Nanobody mutations against an archaeal CopG domain protein

A lone histidine stands out in the binding site of this target, a ribbon-helix-helix CopG domain-containing protein from Euryarchaeota. It sits on a mostly helical surface of charged and hydrophobic side chains. The binder is a 113-residue nanobody. All structures and binding effects here are computed estimates, which only experiments could confirm.

Target: MRHRIHANYIGDQMKAETITARVPEDLLREIEEIGEVEEIDRTEVVKRLLSSAAKHWKVERALQLLRDGKVTLRRAARIAEVTYVEMLDLSSQMDIAIKMEPEDVIKDLEG

Starting nanobody: QVQLVESGGGLVQPGRSLRLSCAASGYLIRLYDMAWYRQAPGKQRELVASIYSDGTTNYADSVKGRFTISRDNGKNTVYLQMNSLKPEDTAVYYCNVLGPGYWGQGTQVTVSS

Predicted structure:
Amino acid sequence: MRHRIHANYIGDQMKAETITARVPEDLLREIEEIGEVEEIDRTEVVKRLLSSAAKHWKVERALQLLRDGKVTLRRAARIAEVTYVEMLDLSSQMDIAIKMEPEDVIKDLEG
Amino acid sequence: QVQLVESGGGLVQPGRSLRLSCAASGYLIRLYDMAWYRQAPGKQRELVASIYSDGTTNYADSVKGRFTISRDNGKNTVYLQMNSLKPEDTAVYYCNVLGPGYWGQGTQVTVSS
Repeated sequence: MRHRIHANYIGDQMKAETITARVPEDLLREIEEIGEVEEIDRTEVVKRLLSSAAKHWKVERALQLLRDGKVTLRRAARIAEVTYVEMLDLSSQMDIAIKMEPEDVIKDLEG
Repeated sequence: QVQLVESGGGLVQPGRSLRLSCAASGYLIRLYDMAWYRQAPGKQRELVASIYSDGTTNYADSVKGRFTISRDNGKNTVYLQMNSLKPEDTAVYYCNVLGPGYWGQGTQVTVSS
């Protein structure tokens, strides 16, 4: 069975839209349990989980680009939507070697 | 490697306390909602407590007033202080990042006379 997703926007793209997806019974049970413990409705649980997963996806993408040498630390931070210092901390935790060229330092300072 | 490592479990008598730790790498815990779950033998895993990125804490009814979730963003570590432990709290306790769904290997807590 196919699923349908209809994306929502925020801001001047502020109008919320509804998305629809079929979910496994185990996932629905988890969503309901979270809602009970956190005292929020099912819709809010879904929004929090999706926002958290999307944030993590950006971090993982940024880390992979850094590992592959395709972006600077500053660009990785922008992709991950974290501060420069946070991105440095993440790269250090993941043992990613950071190569700093003189022009990269200048661009990071101007940024 | 991305990891969540739980520690602090053990065997304790009813009424005593334990403090669990969850050290994270590959995540900045301050950016995420974090949780403790537990699973007793033959039972489904259950959510015990969560802490939002903004510091809001939440608890299952079975542990309210006895357990406290907290975190130290500088150490990238989440804690579960478990007071007034009961035999019913016997389980493997897991740390989790709500959303992406990554799990640690768990730490055993056994409450027995």

Numbering runs sequentially along each chain, without an antibody scheme. Mutations are always in the nanobody, and target residues are labelled as such. At the start, CDR1 and CDR3 flank the histidine, target H56. CDR1 also reaches target E86 to Q93, while CDR2 faces target V37, E38 and R48. Each mutant is built on and compared with the working design, the best so far.

1. True or false: L31F, Y52P, Y59I and L98F together weaken predicted binding. True, and by a lot. The mutant has no reliable pose, so new contacts cannot be read. In CDR2, Y52 hydrogen-bonds to target E38 and packs against target E38 and R48, a reach proline cannot match. That is a plausible cost, but any of the four mutations could contribute.

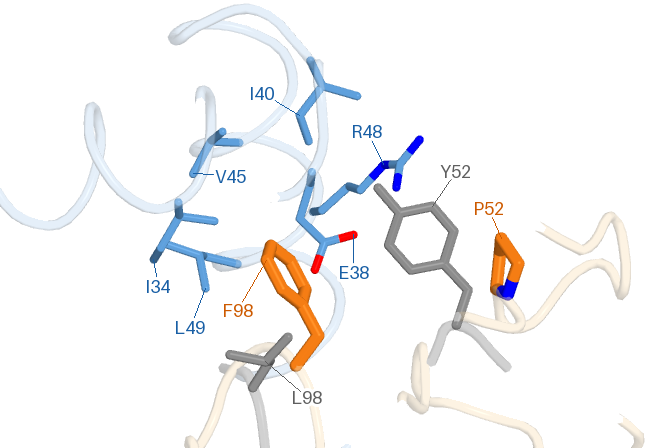
L98F and Y52P near target I34, E38, R48 and L49, with old side chains gray, new ones orange and target residues blue. Dashes in these pictures mark polar contacts in a single prediction; only those that persist from model to model count as bonds in the text.

2. Would ordering Y27H give a better predicted binder? Yes, a better one. In CDR1, Y27 rests against target H56, whereas H27 only grazes target L90 and Q93. Meanwhile, nanobody Y32 and Y102 gain hydrogen bonds to target H56, and L31 settles against target K55. The gain may therefore come from neighbors fitting better. Y27H enters the working design.

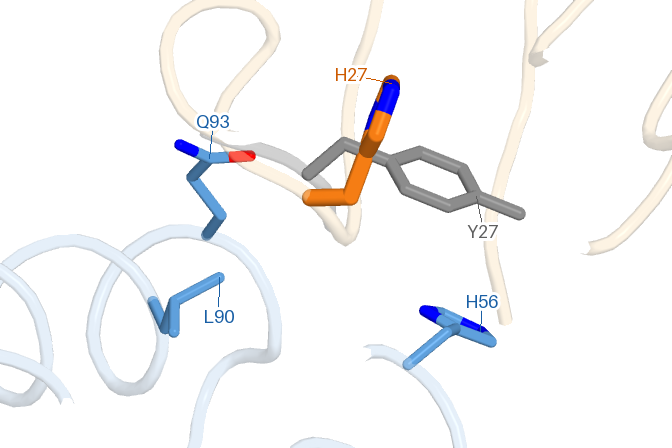
Y27H with target H56, L90 and Q93.

3. Do L28V, Y52L, N58D and Y59K bring about stronger modelled binding? No, it weakens sharply, and no dependable pose emerges. Valine shortens L28, which lies against target E86, D89 and L90. Leucine at 52 cannot hydrogen-bond to target E38, and D58 would put a negative charge beside that glutamate. The individual effects cannot be separated.

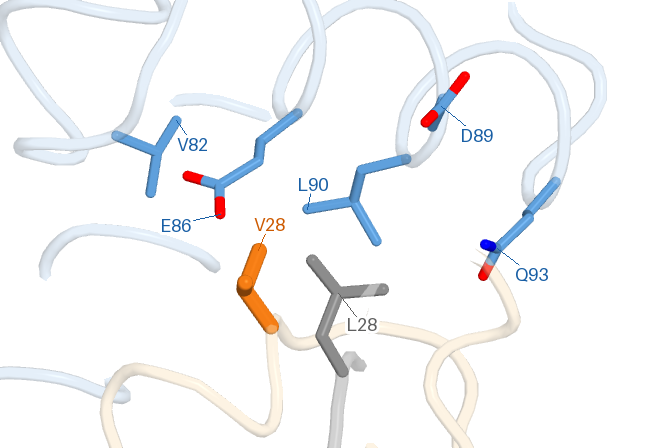
L28V with target E86, D89 and L90.

4. Y32Q, Y52K, N58D and Y59W: keep or toss, on predicted binding? Toss, as it worsens greatly. Q32 trades contacts with target K55 and H56 for hydrogen bonds to target S52. K52 sits near the positive target R48 without the tyrosine's bond to target E38, and D58 sits near the negative target E38. W59 makes little contact. Salt bridges from nanobody D33 to target R48 and nanobody K64 to target E39 also vanish. Poorly matched charges probably share the blame.

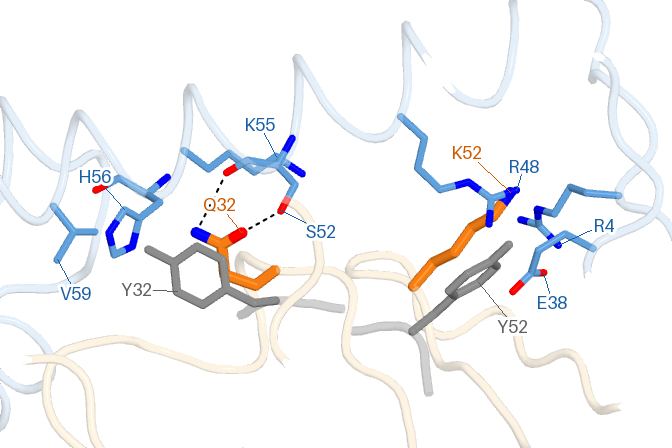
Y32Q and Y52K with target E38, R48, S52, K55 and H56.

5. Would dropping L31G from the panel mean missing a better binder? No, drop it, since predicted binding declines steeply. In CDR1, L31 leans on target K55, and with glycine there the complex has no convincing pose. So modest a contact hardly explains the loss. The leucine may also help shape the loop, which glycine would leave more flexible.

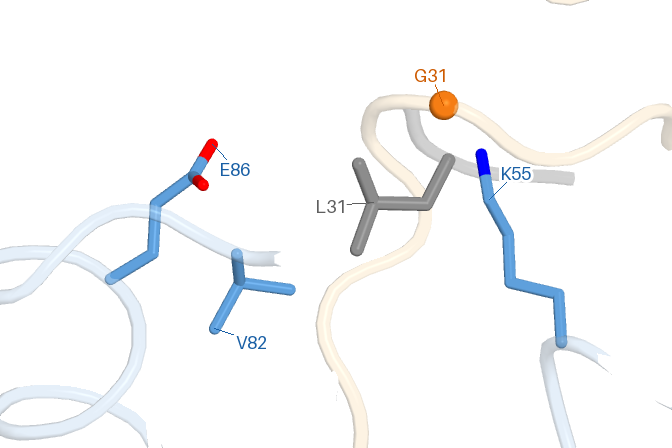
L31G with target K55, V82 and E86.

6. True or false: Y52D makes the nanobody a weaker predicted binder. True, it becomes far weaker. Aspartate loses the tyrosine's hydrogen bond and packing with target E38 and only brushes target R48. A new backbone hydrogen bond from nanobody L31 to target K55 does not compensate. Although an acid might seem a good partner for arginine, this one is probably too short, and its charge ill suited to the nearby glutamate.

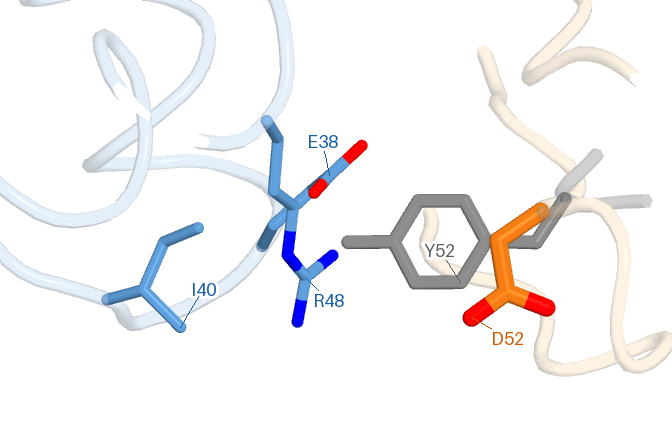
Y52D with target E38, I40 and R48.

7. Would ordering G26K, L28H, L31Y and Y32R together give a better binder? No, a much worse one is predicted, with no trustworthy pose. All four lie in CDR1, where the G26 backbone bonds to target Q93. The leucines facing target L90 and K55 become more polar rings, and arginine replaces the tyrosine against target K55 and H56. Repulsion from that lysine is one possible cause among several.

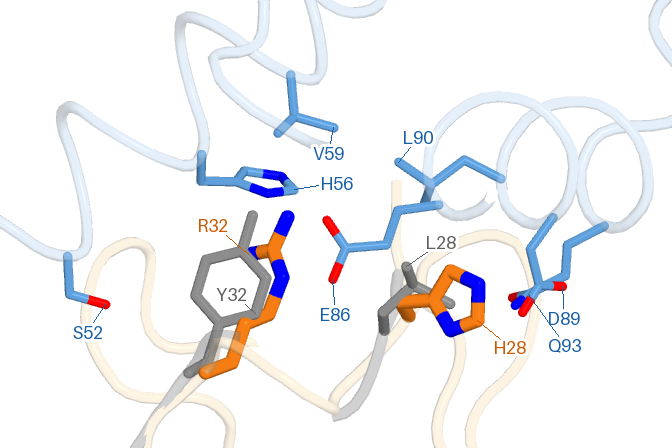
L28H and Y32R laid onto the earlier design's pose, with target H56, E86, D89 and L90.

8. Do Y52E, G99N, P100F and Y102A bring about stronger predicted binding? No, it falls heavily, leaving the pose uncertain. Glutamate at 52 would face target E38. In CDR3, G99 and P100 lie along the target helix bearing S52 and A53, where larger residues may not fit. Alanine at 102 gives up the ring and hydroxyl that engage target H56.

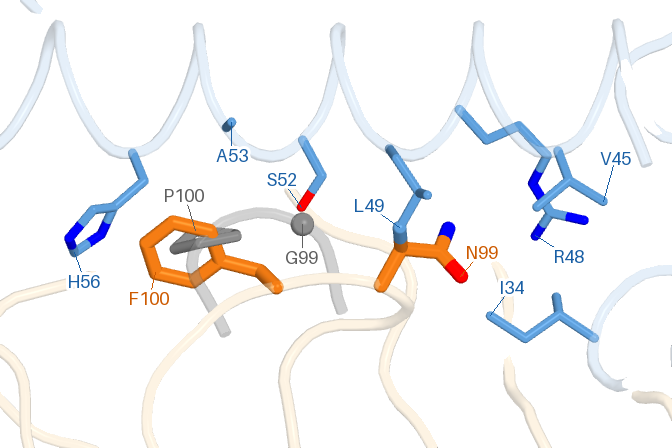
P100F and G99N with target L49, S52, A53 and H56.

9. L31S, N58L, Y59K and G99F: keep or toss? Toss, because modelled binding is far worse and no firm pose is found. Serine removes much of the side chain touching target K55, and leucine replaces the polar N58 beside target V37 and E38. Phenylalanine may crowd the spot where G99 skims target L49, S52 and A53. None of these is isolated here.

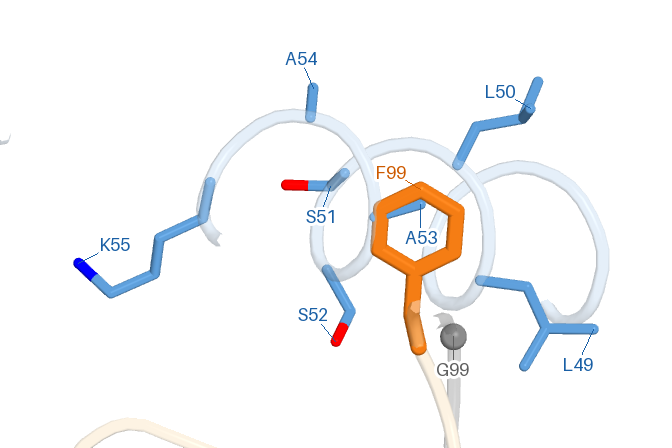
G99F laid onto the earlier design's pose, with target L49, S52 and A53.

10. Would skipping the mutant with R30N, S50Y, N58R and Y102V mean missing a better binder? No, predicted binding drops a long way, without a credible pose. Asparagine cannot keep the R30 salt bridge to target E86, nor valine the Y102 hydrogen bond to target H56. In CDR2, bulkier residues replace S50, which bonds to target E38, and N58 beside it. Lost bonds and crowding may both matter.

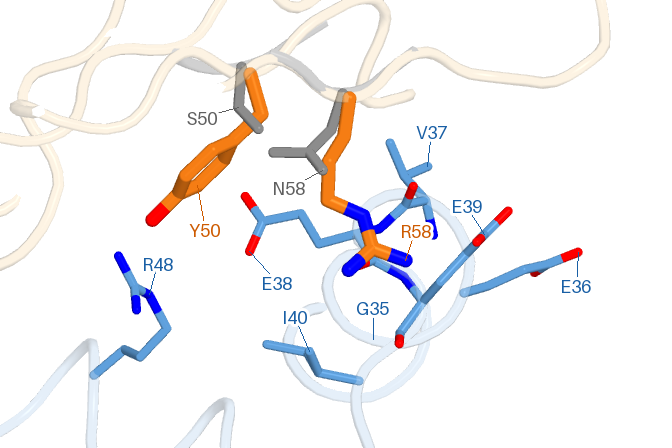
N58R and S50Y laid onto the earlier design's pose, with target V37, E38 and R48.

11. True or false: H27Y, L28P, Y32F and Y52D together weaken modelled binding. True, and severely. Y27 returns to target H56 and forms a hydrogen bond, while F32 keeps its packing but loses its own bond there. P28 retains only target L90, the G26 backbone releases target Q93, and D52 again scarcely reaches target R48. Y52D was very costly alone, so it could explain much of this.

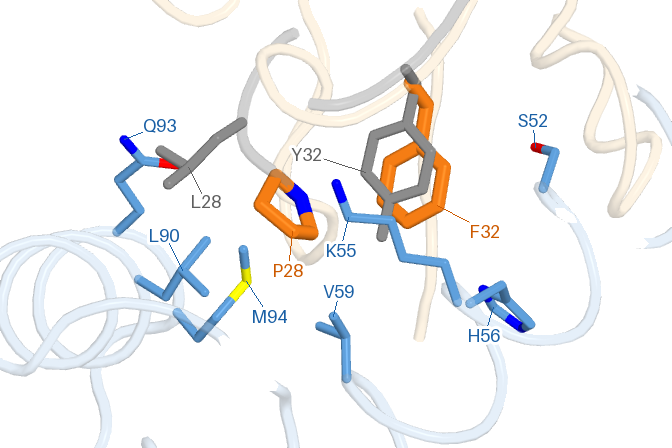
L28P and Y32F with target K55, H56 and L90.

12. Would ordering G26N, H27F, Y52R and Y59I together give a better binder? Yes, a better one is predicted. N26 keeps the backbone bond to target Q93 and adds packing on target M94. F27 lies against target H56 and also bonds to target Q93 through its backbone. R52 forms a salt bridge with target E38, which may offset the like charge of target R48, against which it packs. I59, like the tyrosine, hardly touches target V37. Nanobody L31 moves from target K55 to V82, Q44 meets target R29, and K64 loses its salt bridge. No single mutation can claim the gain, and all four join the working design.

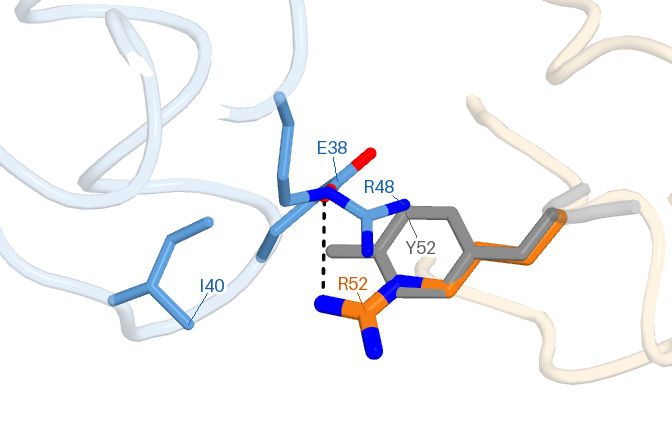
Y52R with target E38, I40 and R48.

13. Does L28P bring about stronger predicted binding? No, it weakens drastically. Proline still touches target L90 but leaves target E86 and D89, and the pose shifts. Nanobody N26 and F27 lose their backbone bonds to target Q93, and Y32 loses its bond to target H56. Proline's short, backbone-restricting ring probably disturbs the seating of CDR1 as a whole.

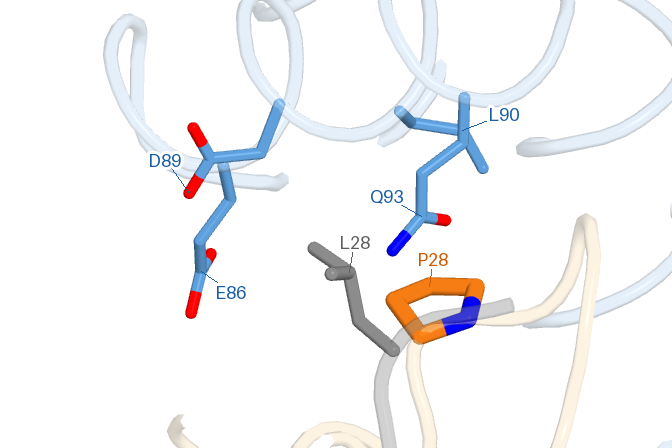
L28P with target E86, D89, L90 and Q93.

14. L31D, R52Q, I59F and P100Y: keep or toss? Toss, as predicted binding is much poorer and the pose unresolved. Aspartate puts charge where L31 meets the hydrophobic target V82, and glutamine cannot make the R52 salt bridge to target E38. Tyrosine may be too large for the place P100 occupies against target S52, A53 and H56. Which matters most is unknown.

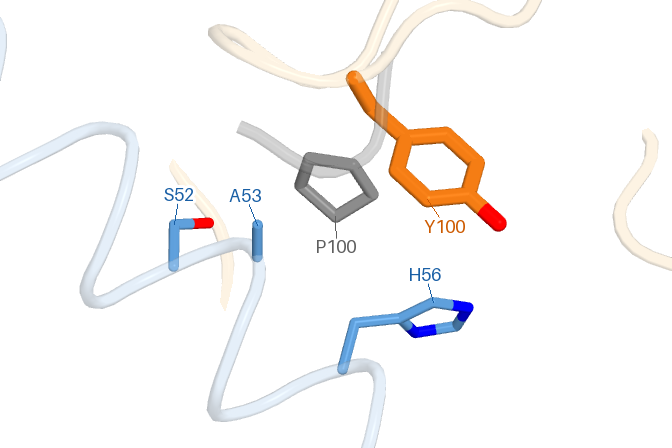
P100Y laid onto the earlier design's pose, with target S52, A53 and H56.

15. Would dropping L98H mean missing a better binder? No, it is predicted to bind about the same. In CDR3, H98 keeps the leucine's backbone hydrogen bond to target S52 and adds packing on target I34 and L49. Nanobody L31 regains target K55, but Y32 loses it, and P100 leaves target A53. Gains and losses seem to cancel, and the working design keeps L98.

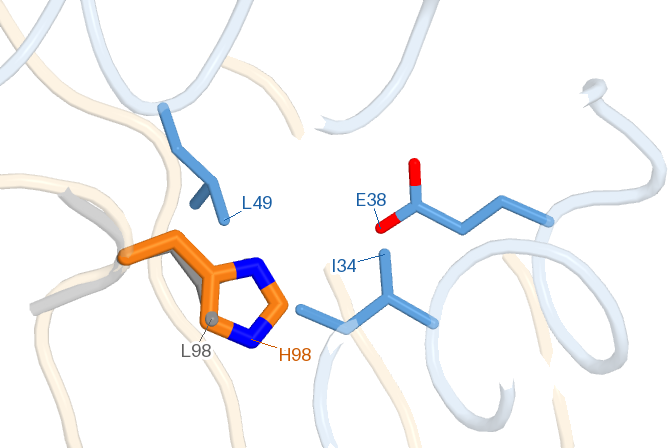
L98H with target I34, E38 and L49.

16. True or false: D33G, N58D, L98R and G99V together weaken predicted binding. True, it becomes very much weaker, with no well-defined pose. Glycine removes the D33 salt bridge to target R48, and D58 again brings an acid toward target E38. R98 would add charge near the hydrophobic target I34 and L49, while V99 adds bulk beside the helix. Each is a plausible contributor.

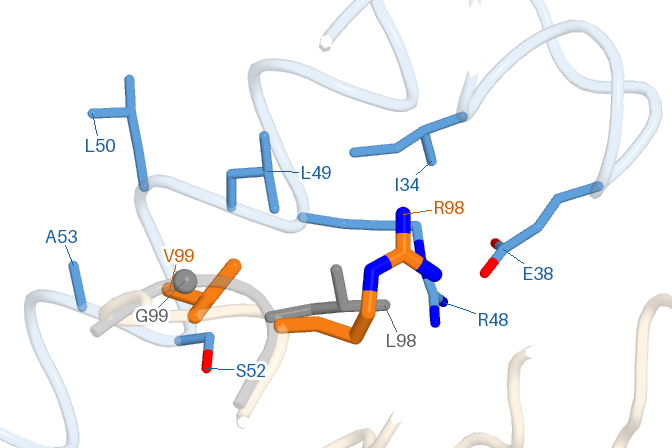
L98R and G99V laid onto the earlier design's pose, with target I34, R48, L49 and S52.

The best design overall is mutant 12, which differs from the start by G26N, Y27F, Y52R and Y59I. It is predicted to bind better than the start, with a confidently modelled interface.

Final nanobody: QVQLVESGGGLVQPGRSLRLSCAASNFLIRLYDMAWYRQAPGKQRELVASIRSDGTTNIADSVKGRFTISRDNGKNTVYLQMNSLKPEDTAVYYCNVLGPGYWGQGTQVTVSS

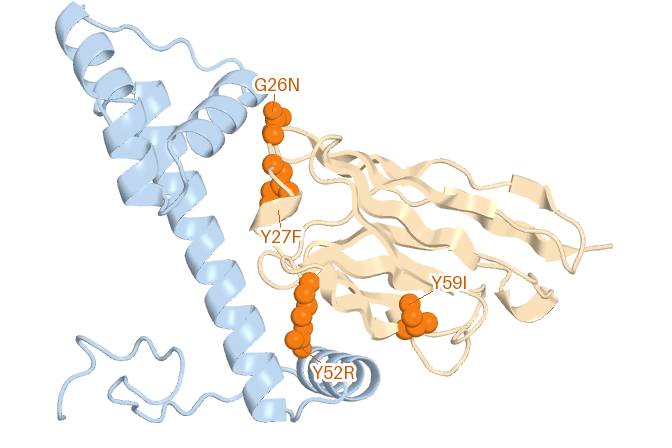
The whole final complex, with the target pale blue, the nanobody pale orange and side chains that differ from the start as orange spheres.

For this target, the predictions favor leucines at nanobody positions 28 and 31, facing the target's E86 to L90 stretch and its K55 or V82. They also favor a long side chain at nanobody 52 that can bond to target E38, such as tyrosine or arginine. These preferences have the clearest support, since proline at 28, glycine at 31 and aspartate at 52 each cause a large predicted loss alone.

The favored designs also surround target H56 with rings, from nanobody Y32, P100 and Y102. They pair nanobody R30 with target E86 and D33 with target R48, keep the small polar S50 and N58 beside target E38, and lay framework L47 on target E33, I34 and V37. Backbone bonds from nanobody 26 to target Q93 and from 98 to target S52 complete the interface. Nanobody 27 accepts different aromatic rings, and 98 takes leucine or histidine. The predictions argue against acids near target E38 and added bulk at nanobody 99 and 100, although, apart from Y52D, those warnings rest on combined mutations.